# Replacements in a minibinder against ribosomal protein uS17

The surface that this minibinder covered on uS17, a protein of the bacterial small ribosomal subunit, combined short stretches of strand with two loop segments. It offered exposed hydrophobic side chains, acidic groups and backbone atoms available for hydrogen bonding.

Target sequence: MKLFIGNVISVKMKQTAVVNVTRAWTHPIYHKTIKRTKKYLVHDPQSLAVVGDVVRFAPAKPFSKRKHFILREVVSHHQLTQPVEANL

Starting binder, 92 residues: DPEILEELIAKRRALIDRLLAAEGGDARAAYRRFARDPEFLREADRVLERAERLLERLRGEDSEDVRFFRGLVANFRRILALFKRLVAEYAQ

The two are predicted to dock like this:
Amino acid sequence: MKLFIGNVISVKMKQTAVVNVTRAWTHPIYHKTIKRTKKYLVHDPQSLAVVGDVVRFAPAKPFSKRKHFILREVVSHHQLTQPVEANL
Amino acid sequence: DPEILEELIAKRRALIDRLLAAEGGDARAAYRRFARDPEFLREADRVLERAERLLERLRGEDSEDVRFFRGLVANFRRILALFKRLVAEYAQ
């Protein structure tokens, strides 16, 4: 089972956390880092997550057309006074 | 006080871990196991009390940090109440 990790950027949707997953790739010749961000809708039936959480989530049965992931872990919470490593 | 923020984050993580573990398995067995550790709940109550006292001292402030802290405390309060209710329901 593949686990994803990302930052919660919204919990406005009922029982759903919008999670930002950033991937970075460094070009081997130019040494330039390119960052790509994708948003996932993660099912959170007990509404446990808040904005700023770093979470792990996994594929699950479809809860709706766009919601195929479920919350598995809250890893950490970024300090409120520090910039979230969002993208960027 | 930065120590209360760190304690709140740590205890909230512990609560969430327990809720997710119970959801992923035998909930009755999990909550019976959790009921054997009443000190965890007492510690969580103390952390919440300290966090709420800090929020009261920050009453009227509208900084981004205070708003996020208030949201985190509200979330912790709700999650702790949920956990207590589930422990009582399953661990009779």

All structures and outcomes described here are computed predictions, and none has been checked by experiment.

The binder met the target mainly through helices 1 and 4. Its I16, L20 and I79 gathered around target L48, while its R12, N75 and R78 formed hydrogen bonds to the backbone of the target's Q46–L48 loop. Each variant below carried replacements in the binder and was compared with the parent, meaning the best design up to that point.

## P2H + R13L

For P2H + R13L, predicted binding improved relative to the parent. In helix 1, R13 had formed a salt bridge with target E73, packed against target V75 and hydrogen-bonded to its backbone. L13 gave up these contacts and lay against target V74 and S76. A compact hydrophobic side chain may suit this strand better than a long, flexible, charged one. Position 2 had no steady target contact in either form, although its contribution could not be separated. Both replacements were kept.

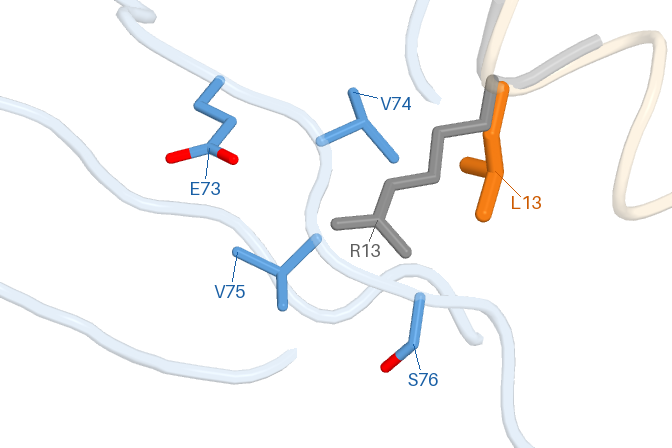
R13L beside target E73, V74, V75 and S76, with the old side chain in gray, the new one in orange and target residues in blue. Each close-up shows one of several predicted models, with close polar atoms joined by dashes; the text counts only contacts that most of the models share.

## G71E + V87I

With G71E + V87I, computed binding strengthened. Both positions lay in helix 4, and neither touched the target steadily before or after, so contacts did not explain the gain. Glutamate favors a helix more than glycine does, and may have steadied this one. The variant became the parent.

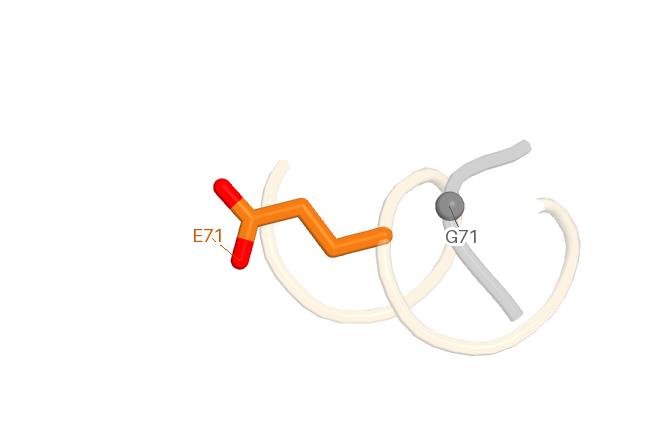
G71E, with no target residue near enough to be drawn.

## R12K + L13Y + E61L

The modelled interaction between the target and the R12K + L13Y + E61L variant suffered badly, and no reliable bound arrangement emerged. Besides its hydrogen bond to the target L48 backbone, R12 had made a salt bridge with target D53. Lysine keeps the charge but lacks the branched guanidinium group that can serve both partners. Tyrosine also added bulk against the target strand, whereas E61, in a binder loop, had only grazed target N87. The parent was retained.

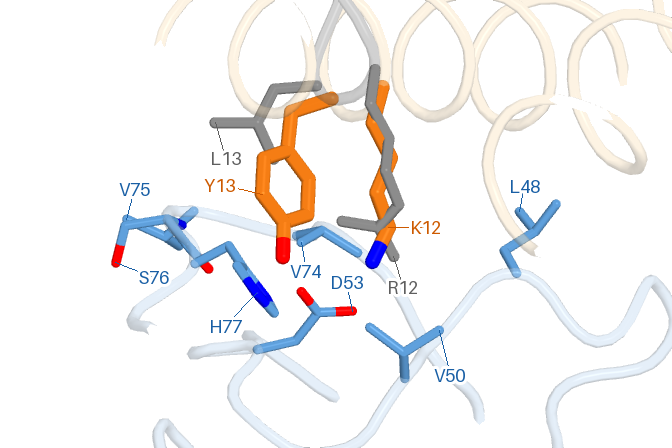
L13Y and R12K superimposed on the parent's pose, near target L48, D53 and V74–H77.

## E61I + N75Q + I79L

For E61I + N75Q + I79L, predicted binding deteriorated sharply, leaving the binder without a credible placement. In helix 4, N75 had hydrogen-bonded to the target L48 backbone and packed against target V50, while I79 rested on L48. Glutamine lengthens the reach of the amide and leucine moves the branch point, so either could have upset a close fit. The peripheral E61I could not be excluded, and none was kept.

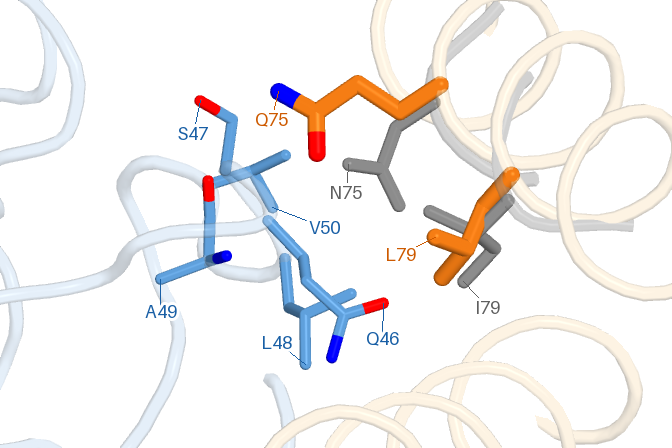
N75Q and I79L overlaid on the parent's pose, beside target Q46–V50.

## I9L + A22E

With I9L + A22E, expected binding weakened greatly, and the complex could not be modelled with confidence. In helix 1, I9 had packed against target H77, while A22 had no steady target contact. Leucine may have fitted the histidine ring less well, or the new glutamate may have disturbed the binder itself. The pair was discarded.

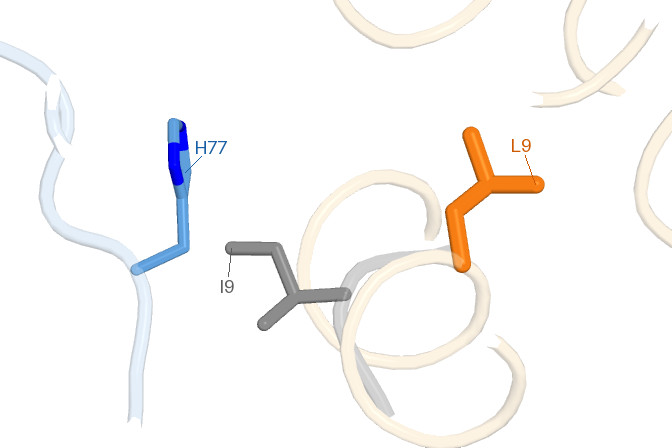
I9L placed on the parent's pose, next to target H77.

## D1P + L5F + L72V

The predicted interaction of the D1P + L5F + L72V variant with the target suffered. In helix 1, F5 packed against target H77 and L80, where L5 had merely brushed target Q79. In helix 4, however, L72 had packed against H77, and the shorter valine scarcely reached it or target V50. The binder's first residue only exchanged a glancing contact with target L88 for one with E85. The loss at position 72 may have outweighed the new aromatic packing, and the parent stood.

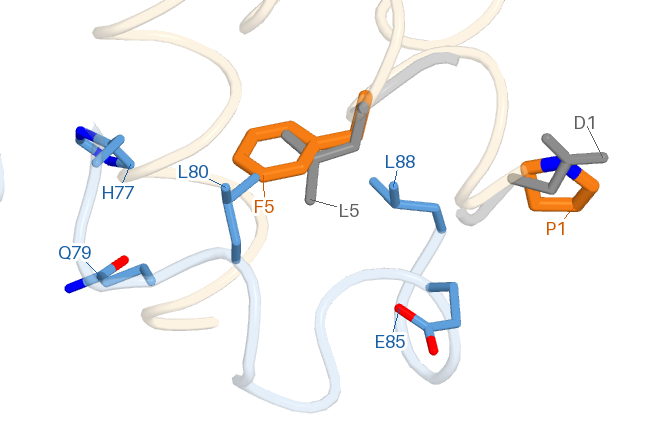
L5F and D1P with target H77, Q79, L80, E85 and L88.

## R12I + E64L

For R12I + E64L, computed binding fell far below that of the parent, with no dependable pose. Isoleucine can supply neither the salt bridge to target D53 nor the side-chain hydrogen bond to the target L48 backbone. Because E64, in helix 4, had no steady target contact, the loss of arginine was the likelier cause. Neither replacement was kept.

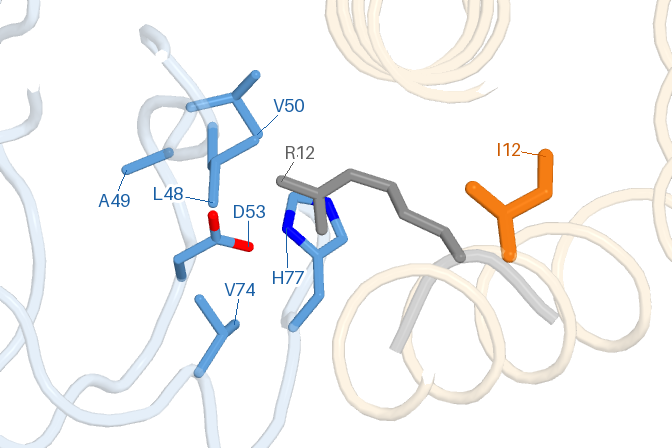
R12I superimposed on the parent's pose, near target L48, V50 and D53.

## D17F + F69M

With D17F + F69M, predicted binding dropped steeply, and the binder's position became uncertain. D17, in helix 1, had sat near the like charge of target E73, and F69, in helix 4, had only grazed target Q79. Removing a repulsion would ordinarily help, so these contacts did not account for the result. Crowding by the new ring or altered packing within the binder was possible. The parent remained.

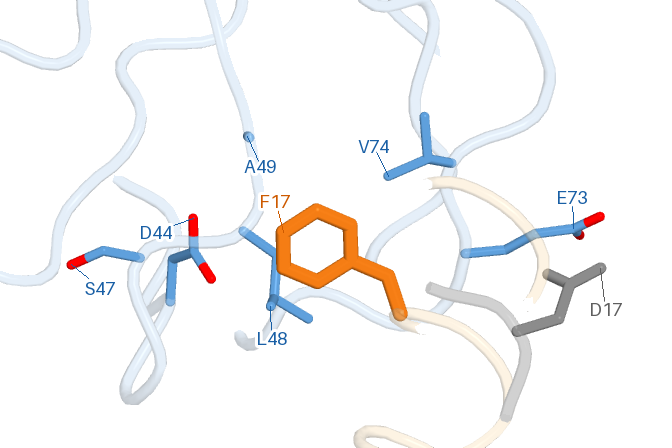
D17F overlaid on the parent's pose, near target L48, E73 and V74.

## D65V + F68Q

The modelled interaction between the target and the D65V + F68Q variant suffered severely, yielding no trustworthy complex. Early in helix 4, D65 had hydrogen-bonded to target T81 and N87, and F68 had packed against target L80. Valine removed the hydrogen-bonding group and glutamine made a hydrophobic contact polar, which together may have loosened this end of the interface. Both were dropped.

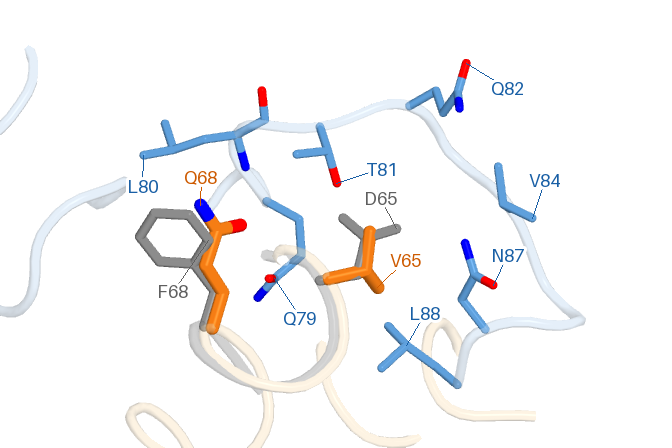
D65V and F68Q placed on the parent's pose, beside target Q79, L80, T81 and N87.

## R12Y + L54G + F69R

For R12Y + L54G + F69R, expected binding deteriorated greatly, and no convincing pose was found. Tyrosine lacks the charge with which R12 had paired with target D53. Glycine removed the packing of L54 against target L88 and could have destabilized helix 3, while arginine put a charge where F69 had lightly touched target Q79. Any of these might have contributed, and the parent was unchanged.

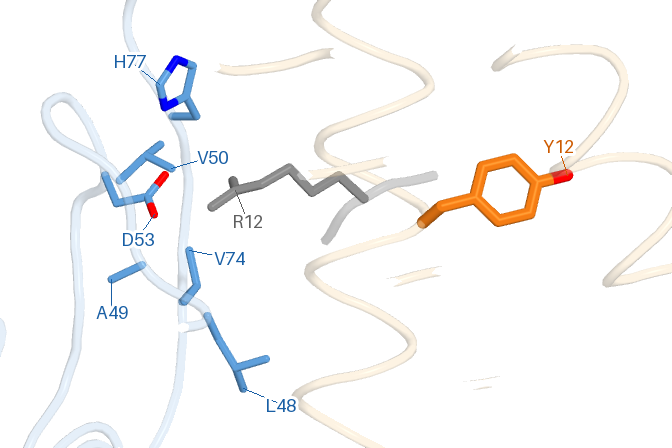
R12Y superimposed on the parent's pose, near target L48, D53 and H77.

## I9V + E23Q + D65N

With I9V + E23Q + D65N, computed binding weakened drastically, leaving no reliable arrangement. Valine shortened the side chain that had rested on target H77. The amides neutralized E23, a helix 1 residue hydrogen-bonded to target Q46, and D65, the partner of target T81 and N87. Although each replacement was conservative, small losses may have accumulated. The variant was set aside.

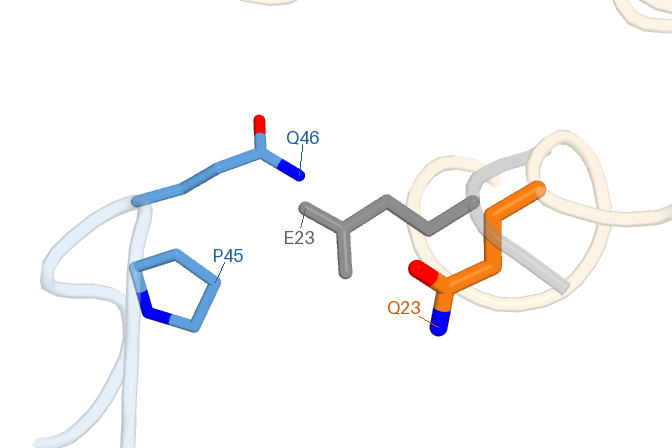
E23Q overlaid on the parent's pose, next to target P45 and Q46.

## D17Q + D65W

The predicted interaction of the D17Q + D65W variant with the target suffered heavily, and the binder could not be confidently placed. Glutamine removed the negative charge near target E73, but any benefit was hidden. Tryptophan may have been too bulky for the site beside target T81 and N87, though the replacements were not tested separately. Neither was kept.

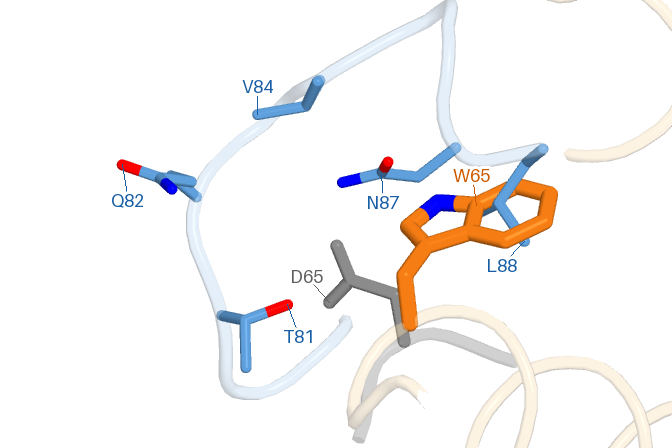
D65W placed on the parent's pose, near target T81, V84 and N87.

## D65E + L72I

For D65E + L72I, predicted binding declined relative to the parent. E65 lost the hydrogen bonds to target T81 and N87 and found no steady contact in their place. I72 still packed against target H77, although, like valine, it branches close to the backbone and favors a helix less than leucine. Either change could have caused the decline, and the parent was retained.

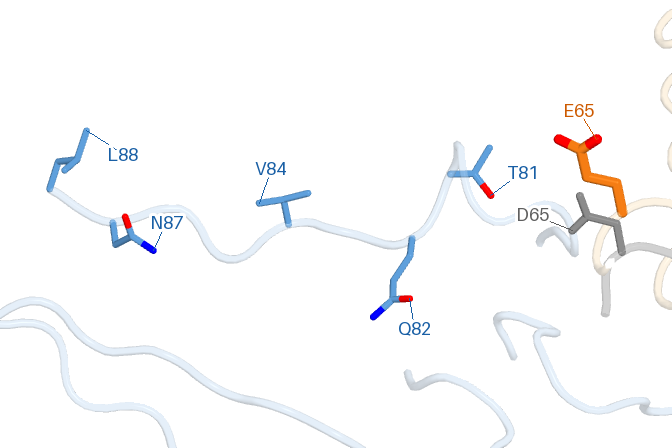
D65E with target T81, Q82, V84, N87 and L88.

## A27K + D65E + F68M

With A27K + D65E + F68M, modelled binding improved. E65 again gave up the aspartate's hydrogen bonds, only brushing target Q79 and L80, so those bonds were evidently dispensable in this combination. M68 packed against target Q79, whereas F68 had lain on L80. Position 27, in helix 2, had no steady target contact in either form. Elsewhere, binder L13 gained packing against target V75, and binder E23 lost its hydrogen bond to target Q46. Flexible methionine may have let the binder settle differently, but no replacement could be credited alone. All three were carried forward.

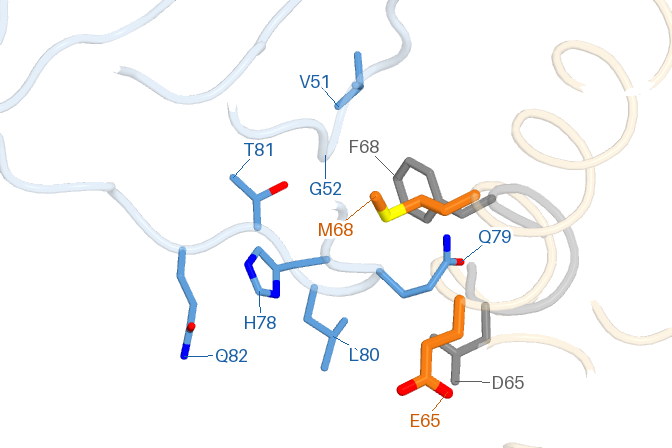
F68M and D65E beside target H78, Q79, L80 and T81.

## R12N + L13S + R78T

The computed interaction between the target and the R12N + L13S + R78T variant suffered greatly, with no credible pose. All three side chains became smaller. Asparagine could not form the salt bridge to target D53, and serine offered little surface to target V74–S76. Threonine was probably too short to replace the hydrogen bonds from R78, in helix 4, to the backbone of target Q46 and S47. The parent stood.

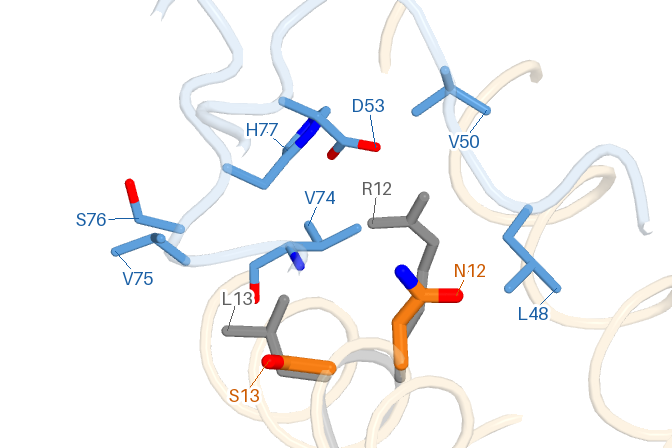
R12N and L13S superimposed on the parent's pose, near target L48, D53 and V74–S76.

## R12L + L19H

For R12L + L19H, predicted binding deteriorated sharply, and no dependable complex emerged. L19, in helix 1, had only grazed target Q46 and L48, although histidine could have disturbed the binder's own packing. More probably, leucine at position 12 left target D53 and the L48 backbone without their polar partner. The pair was discarded.

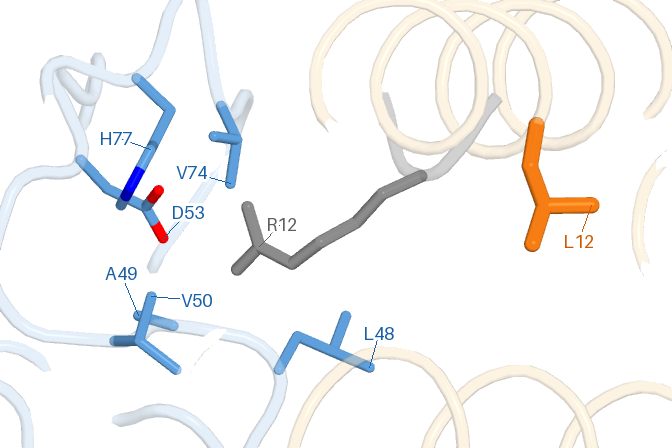
R12L overlaid on the parent's pose, near target L48, V50 and D53.

## The resulting design

The best design carried P2H + R13L + A27K + D65E + F68M + G71E + V87I. Its interface was modelled with confidence, and it was predicted to bind far better than the starting binder.

Final binder: DHEILEELIAKRLALIDRLLAAEGGDKRAAYRRFARDPEFLREADRVLERAERLLERLRGEDSEEVRMFRELVANFRRILALFKRLIAEYAQ

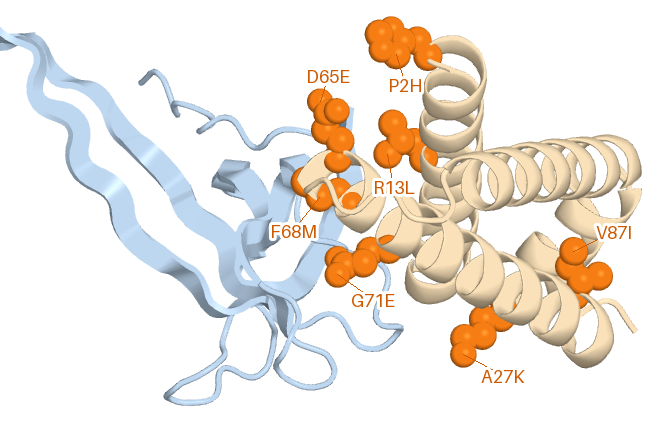
The whole final complex, with the target in pale blue, the binder in pale orange and side chains that differ from the start as orange spheres.

## What the target asks of a binder

The predictions favored hydrophobic packing around target L48, supplied by binder I16, L20 and I79, bordered by polar groups that reached the loop backbone from R12, N75 and R78. Arginine at position 12, which also paired with target D53, had the most consistent support: every variant lacking it fared far worse, although each carried other replacements.

Along the target's V74–H77 stretch, the favored designs had leucine at binder position 13 and placed I9 and L72 against H77. Toward target Q79, the best combination had methionine at position 68, and it did without steady hydrogen bonds from position 65.

The predictions argued against shortening or reshaping the side chains that met target H77 and the L48 loop, even conservatively. Variants with large aromatics at binder positions 13, 17 or 65 also fared poorly, and no gain was shown from removing the like charge at D17. Because replacements were always made in groups, these preferences apply most securely to the combinations examined.